# Nanobody binding to a PqqD family protein

The nanobody covered a patch on a PqqD family protein from Methylomarinovum where a tyrosine-rich strand lay beside a helical surface. The strand offered backbone hydrogen bonds, and the helices offered nonpolar side chains bordered by charged ones. All structures and binding outcomes here came from computation rather than experiment.

Target sequence: MNRQQRYHIPDYVLFQQLENETVLLNLEDGYYYGLDDLGTRIWQMLKQGDSLGECLEWILENYEVSPEQAEKDLEALIRHMTEKGLIEPAGS

Starting nanobody: QVQLVESGGALVQPGGSLRLSCAASGFDIFFTAMRWYRQAPGKEREWVAGMSGISGRTSYEDSVKGRFTISRDDARNTVYLQMNSLKPEDTAVYYCNVKIGREYWGQGTQVTVSS

Predicted structure:
């Protein structure tokens, strides 16, 4: 994983943050995306410009998980968000 | 329009097995926690099993641990509940549940365990 990679949220993705969840609406596909507590925190960090490395450090500080599993889960989350058009790599 | 549709409920003998399905539409199940509940006649609806969104971590009510397994198929946008070693006390209507802003429930599927 490129730990220095950052992301931005495309203009066509609407969002509403509630206590421990985030609801996204992708206007291009018409789908809702409900993020749980982990997904919400990572999405907030990406939206404010945090790198993947900073996201990984937060996961390791806040969950009882091995570094290998945390990286795997973060990579899966990022891949799915990118595939669904919810985030785009910054600096491209 | 978020929708959940359960299926797979049936009449089975004690010790039997069933797999319930919950087809989701209007949202992507990968990102959010999905839950199974059940309601037996004359009882309150009770939580049975849950799966967290991204990591897929599972949890179970004590009486079903080791017998029930929650799983999902992201490509089909569907959650499953595999029920093994069924007992008469597992008889209930089983409901799928998600929260996206508000709670959504399916109509339920009847499971009856009887000799």

Numbering runs sequentially along each chain, without an antibody scheme, and all mutations are in the binder. At the start, CDR1 ran along target Tyr32 to Asp36, with its Phe30 and Phe31 reaching target Leu77 and His80. In CDR2, Ile54 rested on target Leu38 and Leu77, while CDR3 met target Glu21, Val23 and Gly34.

## 1. D28W, G53H and S55H

With D28W, G53H and S55H, the binder was predicted to bind less strongly than the starting design. Binder Asp28 had formed a salt bridge with target Lys84, which tryptophan cannot make. The histidines added bulk to CDR2 near target Asp36 and Asp73. No reliable pose emerged, and no single mutation could be blamed.

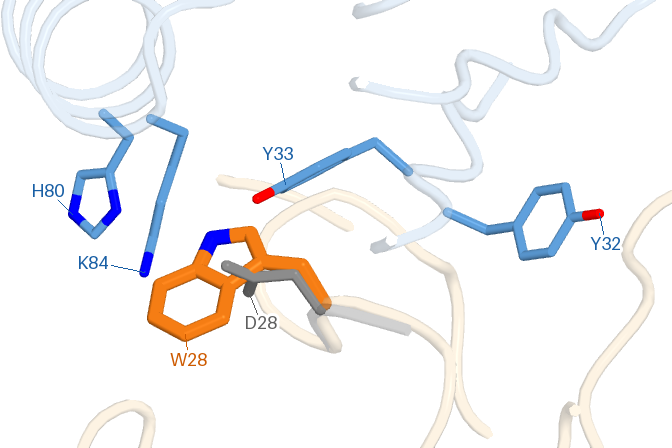
D28W is overlaid on the earlier design's pose near target Tyr32, Tyr33, His80 and Lys84, with the old side chain gray, the new one orange and target residues blue. Throughout, dashed lines are the polar contacts of just the one model drawn; a bond that most other predictions lack is treated as absent in the text.

## 2. F31V, S55H and I100K

Put simply, F31V, S55H and I100K loosened predicted binding relative to the start. Binder Phe31 had nestled among target Tyr33, Leu35, Leu77, His80 and Met81, and binder Ile100 had covered target Val23 and Gly34. The variant shrank the first, charged the second and enlarged the peripheral Ser55. It could not be placed confidently, leaving each mutation's role unclear.

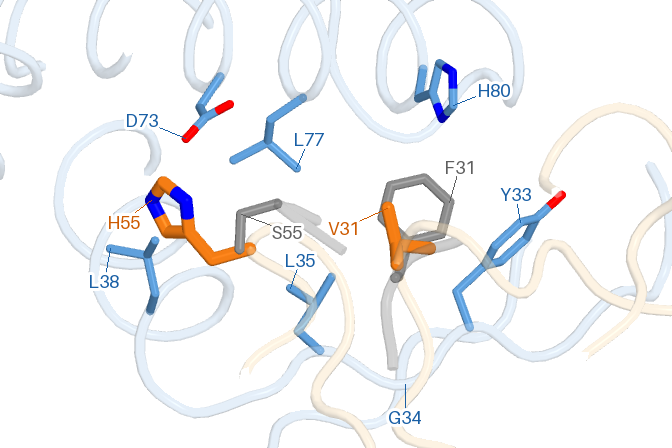
F31V and S55H are shown with target Tyr33, Leu35, Leu38, Asp73, Leu77 and His80.

## 3. I100H

The I100H variant, built from the starting design, was the weaker predicted binder. Its pose was uncertain, but histidine is flatter and more polar than isoleucine, so it probably suited the nonpolar spot at target Val23 and Gly34 less well.

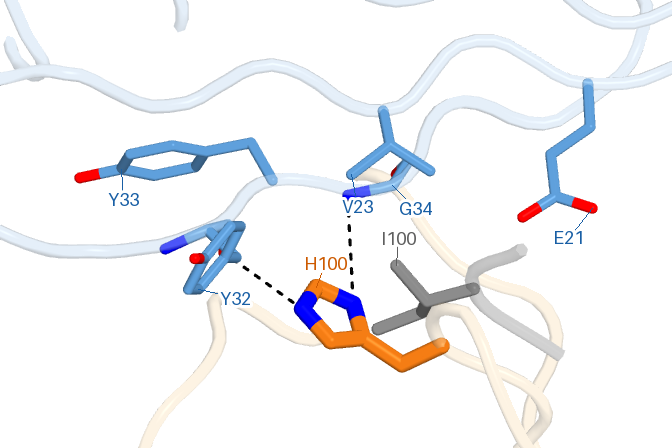
I100H is shown with target Glu21, Val23, Tyr32 and Gly34.

## 4. F30Y

In our computational screen, F30Y was predicted to leave binding about unchanged. The CDR1 ring stayed against target Leu77 and His80, losing Ala76 but gaining a hydrogen bond to the Leu77 backbone. The backbone of binder Ile54 also bonded to target Asp36. New hydrogen bonds may only repay the cost of displacing water, and the starting design was retained.

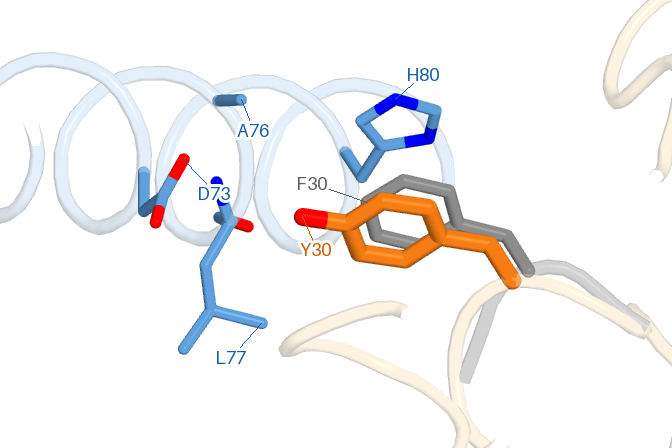
F30Y is shown with target Asp73, Ala76, Leu77 and His80.

## 5. S52A

With S52A, the binder was expected to bind about as strongly as before. Both serine and alanine at this CDR2 position only grazed target Asp36, suggesting that the hydroxyl contributed little. The mutation was not kept.

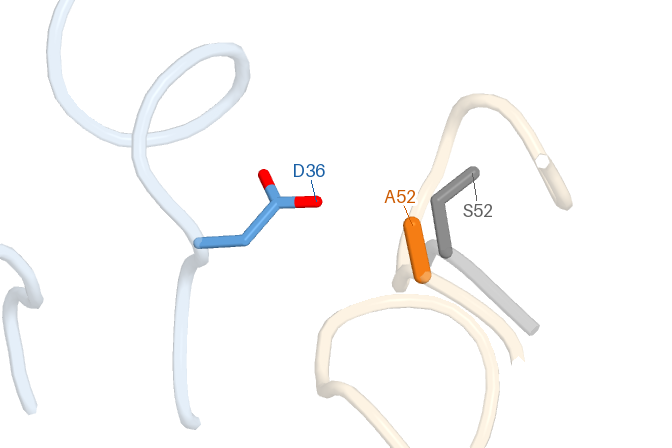
S52A is shown beside target Asp36.

## 6. G26Y

G26Y made the modelled binder stick more tightly than the starting design. This CDR1 position kept its backbone hydrogen bond with target Tyr32, but the ring gained no steady contact. Binder Phe31 and Gly53 lost their hydrogen bonds to target Asp36, and binder Ile100 left target Gly34. The contacts therefore did not explain the gain. This became the best design so far.

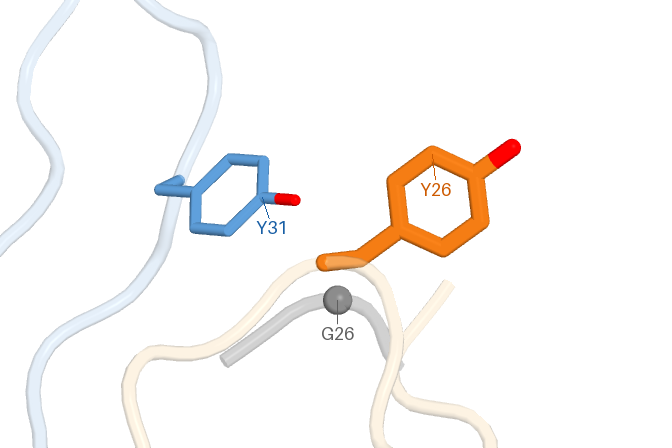
G26Y is shown beside target Tyr31.

## 7. F27L, D28E and K99R

The variant with F27L, D28E and K99R, built from the G26Y design, was the weaker binder by prediction. Binder Phe27 had leaned on target Tyr32, while binder Asp28 and Lys99 had formed salt bridges with target Lys84 and Glu21, respectively. Both charges were preserved, so altered reach or the lost ring may have mattered, though there was no dependable pose to check.

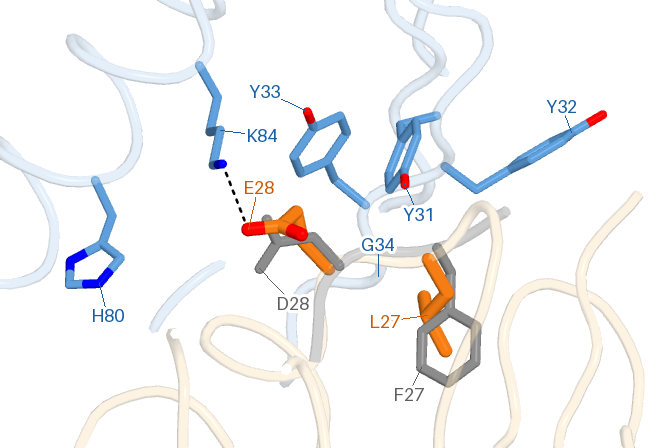
D28E and F27L are shown with target Tyr32, Tyr33, His80 and Lys84.

## 8. Y26F, D28Y and I100L

In our screen, Y26F, D28Y and I100L were predicted to bind about as well as the G26Y design, which was retained. Binder Phe26 kept the backbone bond to target Tyr32. Binder Tyr28 gave up the salt bridge but lay against target Tyr33, His80 and Lys84, hydrogen bonding to His80. Binder Leu100 only brushed target Val23 and Gly34. Gains in CDR1 may have offset looser CDR3 contact.

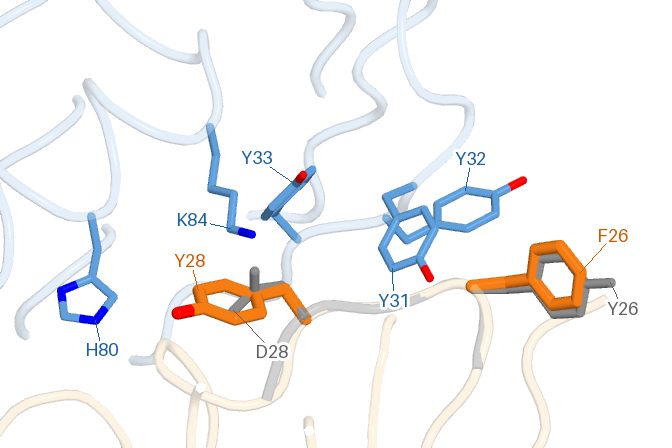
D28Y and Y26F are shown with target Tyr31, Tyr32, Tyr33, His80 and Lys84.

## 9. F27W, F31V and A33P

Given F27W, F31V and A33P, the binder was predicted to bind far more strongly than the G26Y design. Binder Trp27 stayed on target Tyr32, and binder Val31 held target Tyr33 and Leu35 while giving up phenylalanine's reach to the helix. Binder Pro33 met target Asp36, whereas alanine had made no lasting contact. Binder Tyr26 gained target Tyr31, and binder Asp28 traded its salt bridge for contact with target His80.

Proline restricts the backbone and valine favors extended conformations, so CDR1 may have fitted the target strand better. No mutation could be credited alone, and all three were carried forward.

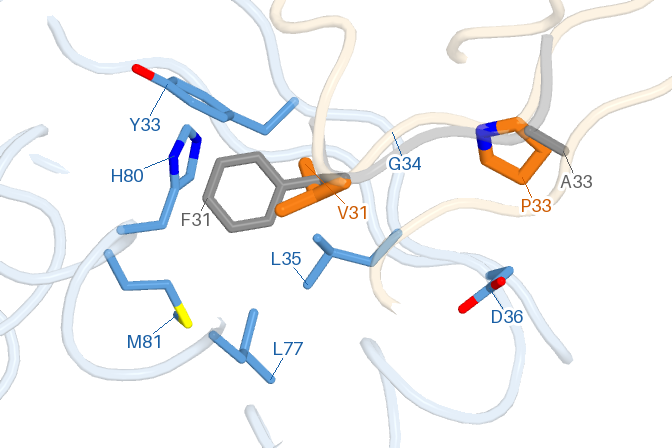
F31V and A33P are shown with target Tyr33, Leu35, Asp36, Leu77, His80 and Met81.

## 10. V31M, S52A and I54V

Put simply, V31M, S52A and I54V made predicted binding much looser than in variant 9. Binder Met31 reached beyond the strand to target Leu77, His80 and Leu86, but binder Phe30 lost target Leu77. Binder Val54 exchanged target Leu38 for Asp73, and binder Ala52 made no steady contact. The longer reach at position 31 apparently did not make up for disturbed nonpolar packing nearby.

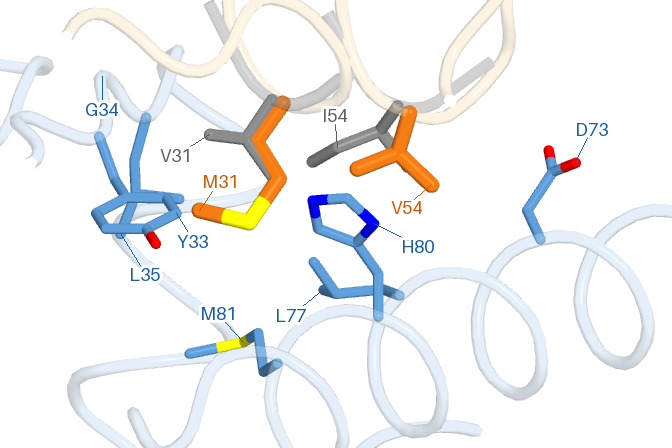
V31M and I54V are shown with target Tyr33, Leu35, Asp73, Leu77 and His80.

## 11. Y26F, T32M and S55T

Built from variant 9, the variant with Y26F, T32M and S55T was much the weaker predicted binder. Binder Phe26 lost target Tyr31, and binder Met32 lacked the hydroxyl with which threonine had bonded to the target Gly34 backbone. Binder Thr55 settled against target Asp73, but binder Phe30 lost target Ala76 and Leu77, and binder Val31 lost target Tyr33. CDR1 seemed less well seated overall.

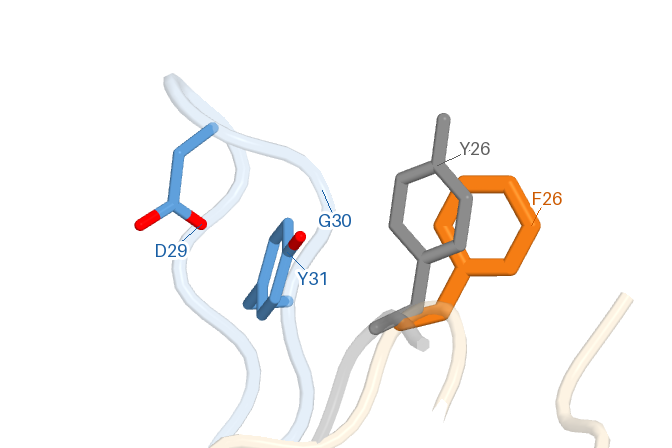
Y26F is shown with target Asp29, Gly30 and Tyr31.

## 12. P33V, G53R and G101D

In our computational screen, P33V, G53R and G101D were predicted to weaken binding greatly relative to variant 9. The mutations removed the proline resting on target Asp36 and put a bulky arginine nearby. Binder Gly101 had bonded through its backbone to target Glu21, which might repel an aspartate. Without a trustworthy pose, these causes could not be separated.

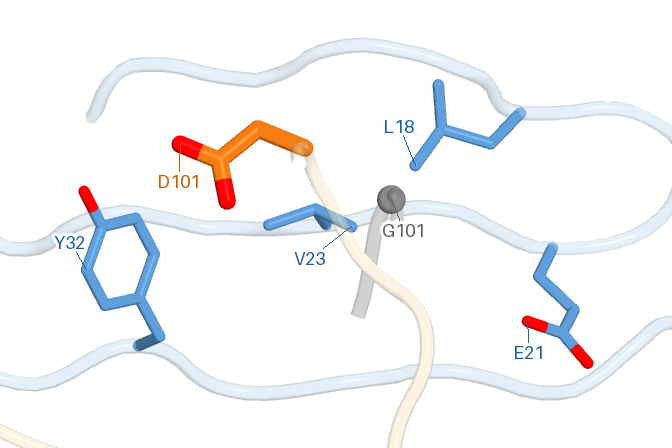
G101D is shown with target Leu18, Glu21, Val23 and Tyr32.

## 13. Y26D, F30Y and K99S

With Y26D, F30Y and K99S, the binder was expected to bind far less strongly than variant 9. Binder Asp26 kept its backbone bond but lost target Tyr31, and binder Tyr30 held only target His80. Binder Ser99, like lysine, scarcely reached target Glu21. F30Y alone had been neutral in the starting design, which cast suspicion on the other two mutations without settling the matter.

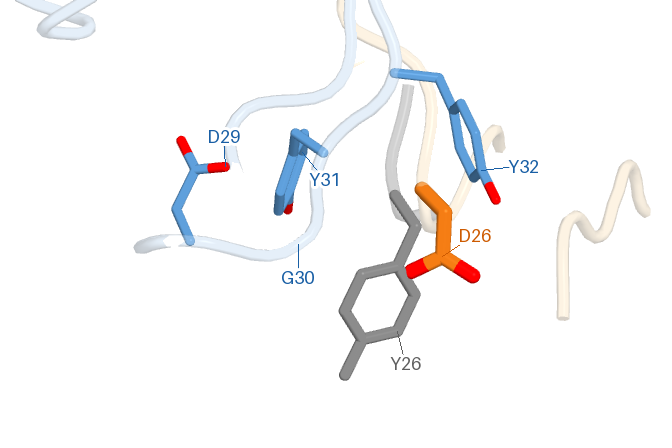
Y26D is shown with target Asp29, Gly30, Tyr31 and Tyr32.

## 14. P33L

P33L alone made the modelled binder stick far less tightly than variant 9. Binder Pro33 had sat against target Asp36, and the leucine variant had no well-defined pose. Since alanine had allowed a pose in earlier designs, leucine's bulk probably mattered as well as the loss of proline's rigidity.

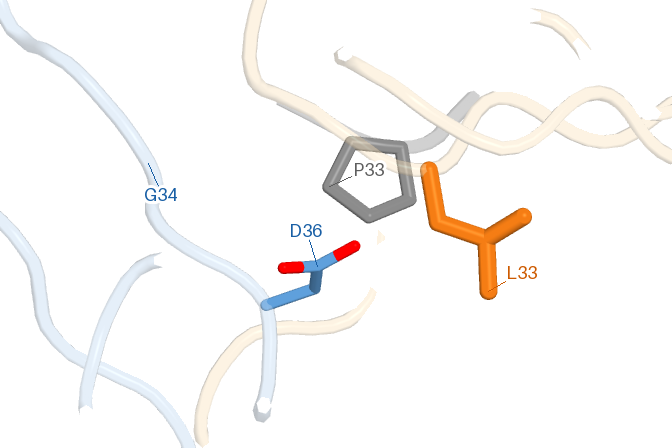
P33L is shown with target Gly34 and Asp36.

## 15. S55L, I100L and G101L

The variant with S55L, I100L and G101L, built from variant 9, was the stronger predicted binder. Where serine had only skimmed target Asp73, binder Leu55 lay against target Leu38, Tyr63 and Asp73. Binder Leu100 kept target Tyr32 but released Val23. Binder Leu101 covered target Gln16, Val23 and Tyr32, replacing glycine's backbone bond to target Glu21. Burying more nonpolar surface on both flanks of CDR1 plausibly helped, and this became the best design so far.

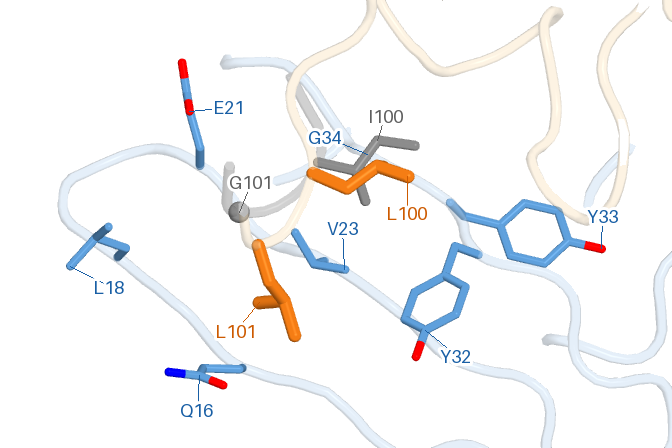
I100L and G101L are shown with target Gln16, Glu21, Val23 and Tyr32.

## 16. R57S

In our screen, R57S was predicted to leave the binding of variant 15 essentially unchanged. Neither side chain at this CDR2 position made steady contact with the target, which probably explained the tolerance. Arginine was retained.

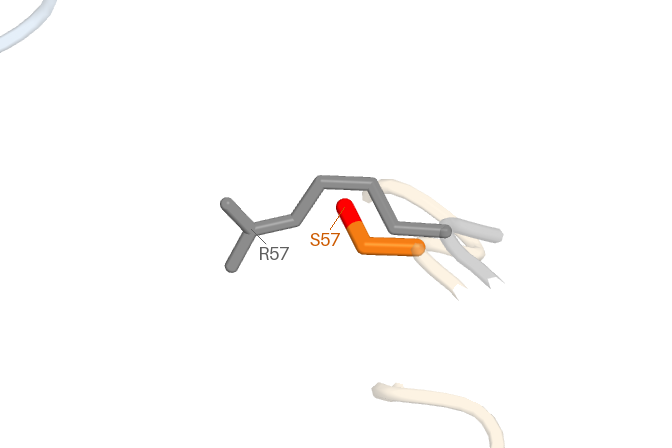
R57S is shown, with no target residue close enough to draw.

## 17. K99M

With K99M, the binder was predicted to bind far less strongly than variant 15. Binder Lys99 had no steady target contact in that design, and methionine only grazed target Glu21, so direct contacts did not explain the loss. Neighboring binder Leu100 moved from target Tyr32 to Glu21 and Gly34, hinting that lysine had helped to position CDR3.

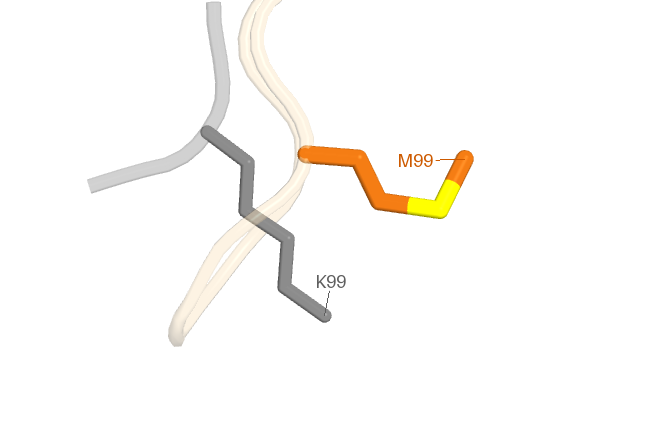
K99M is shown without target residues, as none lay near enough.

## 18. S52A, L55K and L100Y

Put simply, S52A, L55K and L100Y made predicted binding much looser than in variant 15. Binder Lys55 kept target Leu38 but lost Tyr63 and Asp73, forming no salt bridge. Binder Tyr100 left target Tyr32 for Glu21, Val23, Gly34 and Leu35, bonding to the Leu35 backbone. Binder Phe30 and Ile54 lost target Leu77 and Leu38, respectively. Binder Ala52 still grazed target Asp36 and had earlier been neutral alone, so the other two mutations were likelier causes.

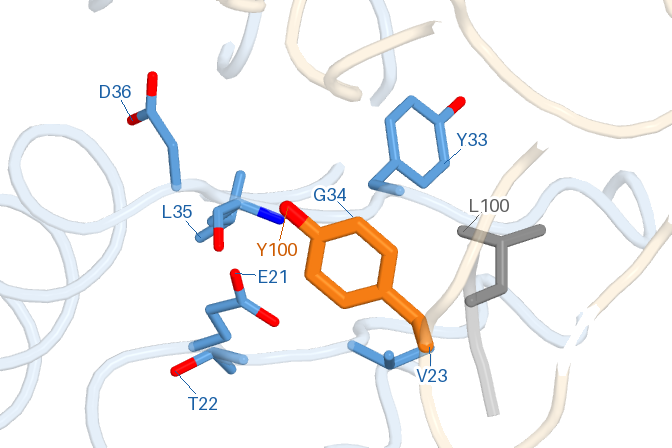
L100Y is shown with target Glu21, Val23, Gly34 and Leu35.

## The final design and what the target favored

Variant 15 was the best design overall, predicted to bind far more strongly than the start and modelled with a confident interface. It carried G26Y, F27W, F31V, A33P, S55L, I100L and G101L.

Final nanobody: QVQLVESGGALVQPGGSLRLSCAASYWDIFVTPMRWYRQAPGKEREWVAGMSGILGRTSYEDSVKGRFTISRDDARNTVYLQMNSLKPEDTAVYYCNVKLLREYWGQGTQVTVSS

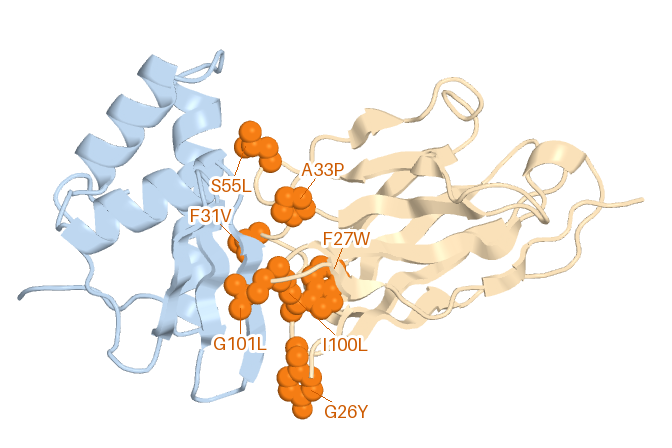
The whole final complex is shown with the target pale blue, the binder pale orange and side chains that differ from the start as orange spheres.

The predictions favored a CDR1 fitted along the target strand, with backbone bonds from binder positions 26 and 28 to target Tyr32 and a hydrogen bond from binder Thr32 to target Gly34. They favored aromatic binder residues at 26 and 27 against target Tyr31 and Tyr32, and at 30 against target Ala76, Leu77 and His80. Compact binder Val31 and Pro33, introduced together with Trp27, covered target Tyr33, Leu35 and Asp36.

On the flanks, the predictions favored aliphatic side chains: binder Ile54 and Leu55 over target Leu38, Tyr63 and Leu77, and binder Leu100 and Leu101 over target Tyr32 and Val23. They also favored keeping binder Lys99 despite its lack of steady contact.

The clearest things to avoid, each tested alone, were leucine at binder position 33, methionine at 99 and histidine at 100. Combined mutations gave less certain warnings against charges at 26, 55, 100 or 101, and against replacing binder Thr32 or shortening Ile54. Extra contacts at one position did not improve predicted binding when established nonpolar contacts on the target helices were lost along with the seating of binder Phe30.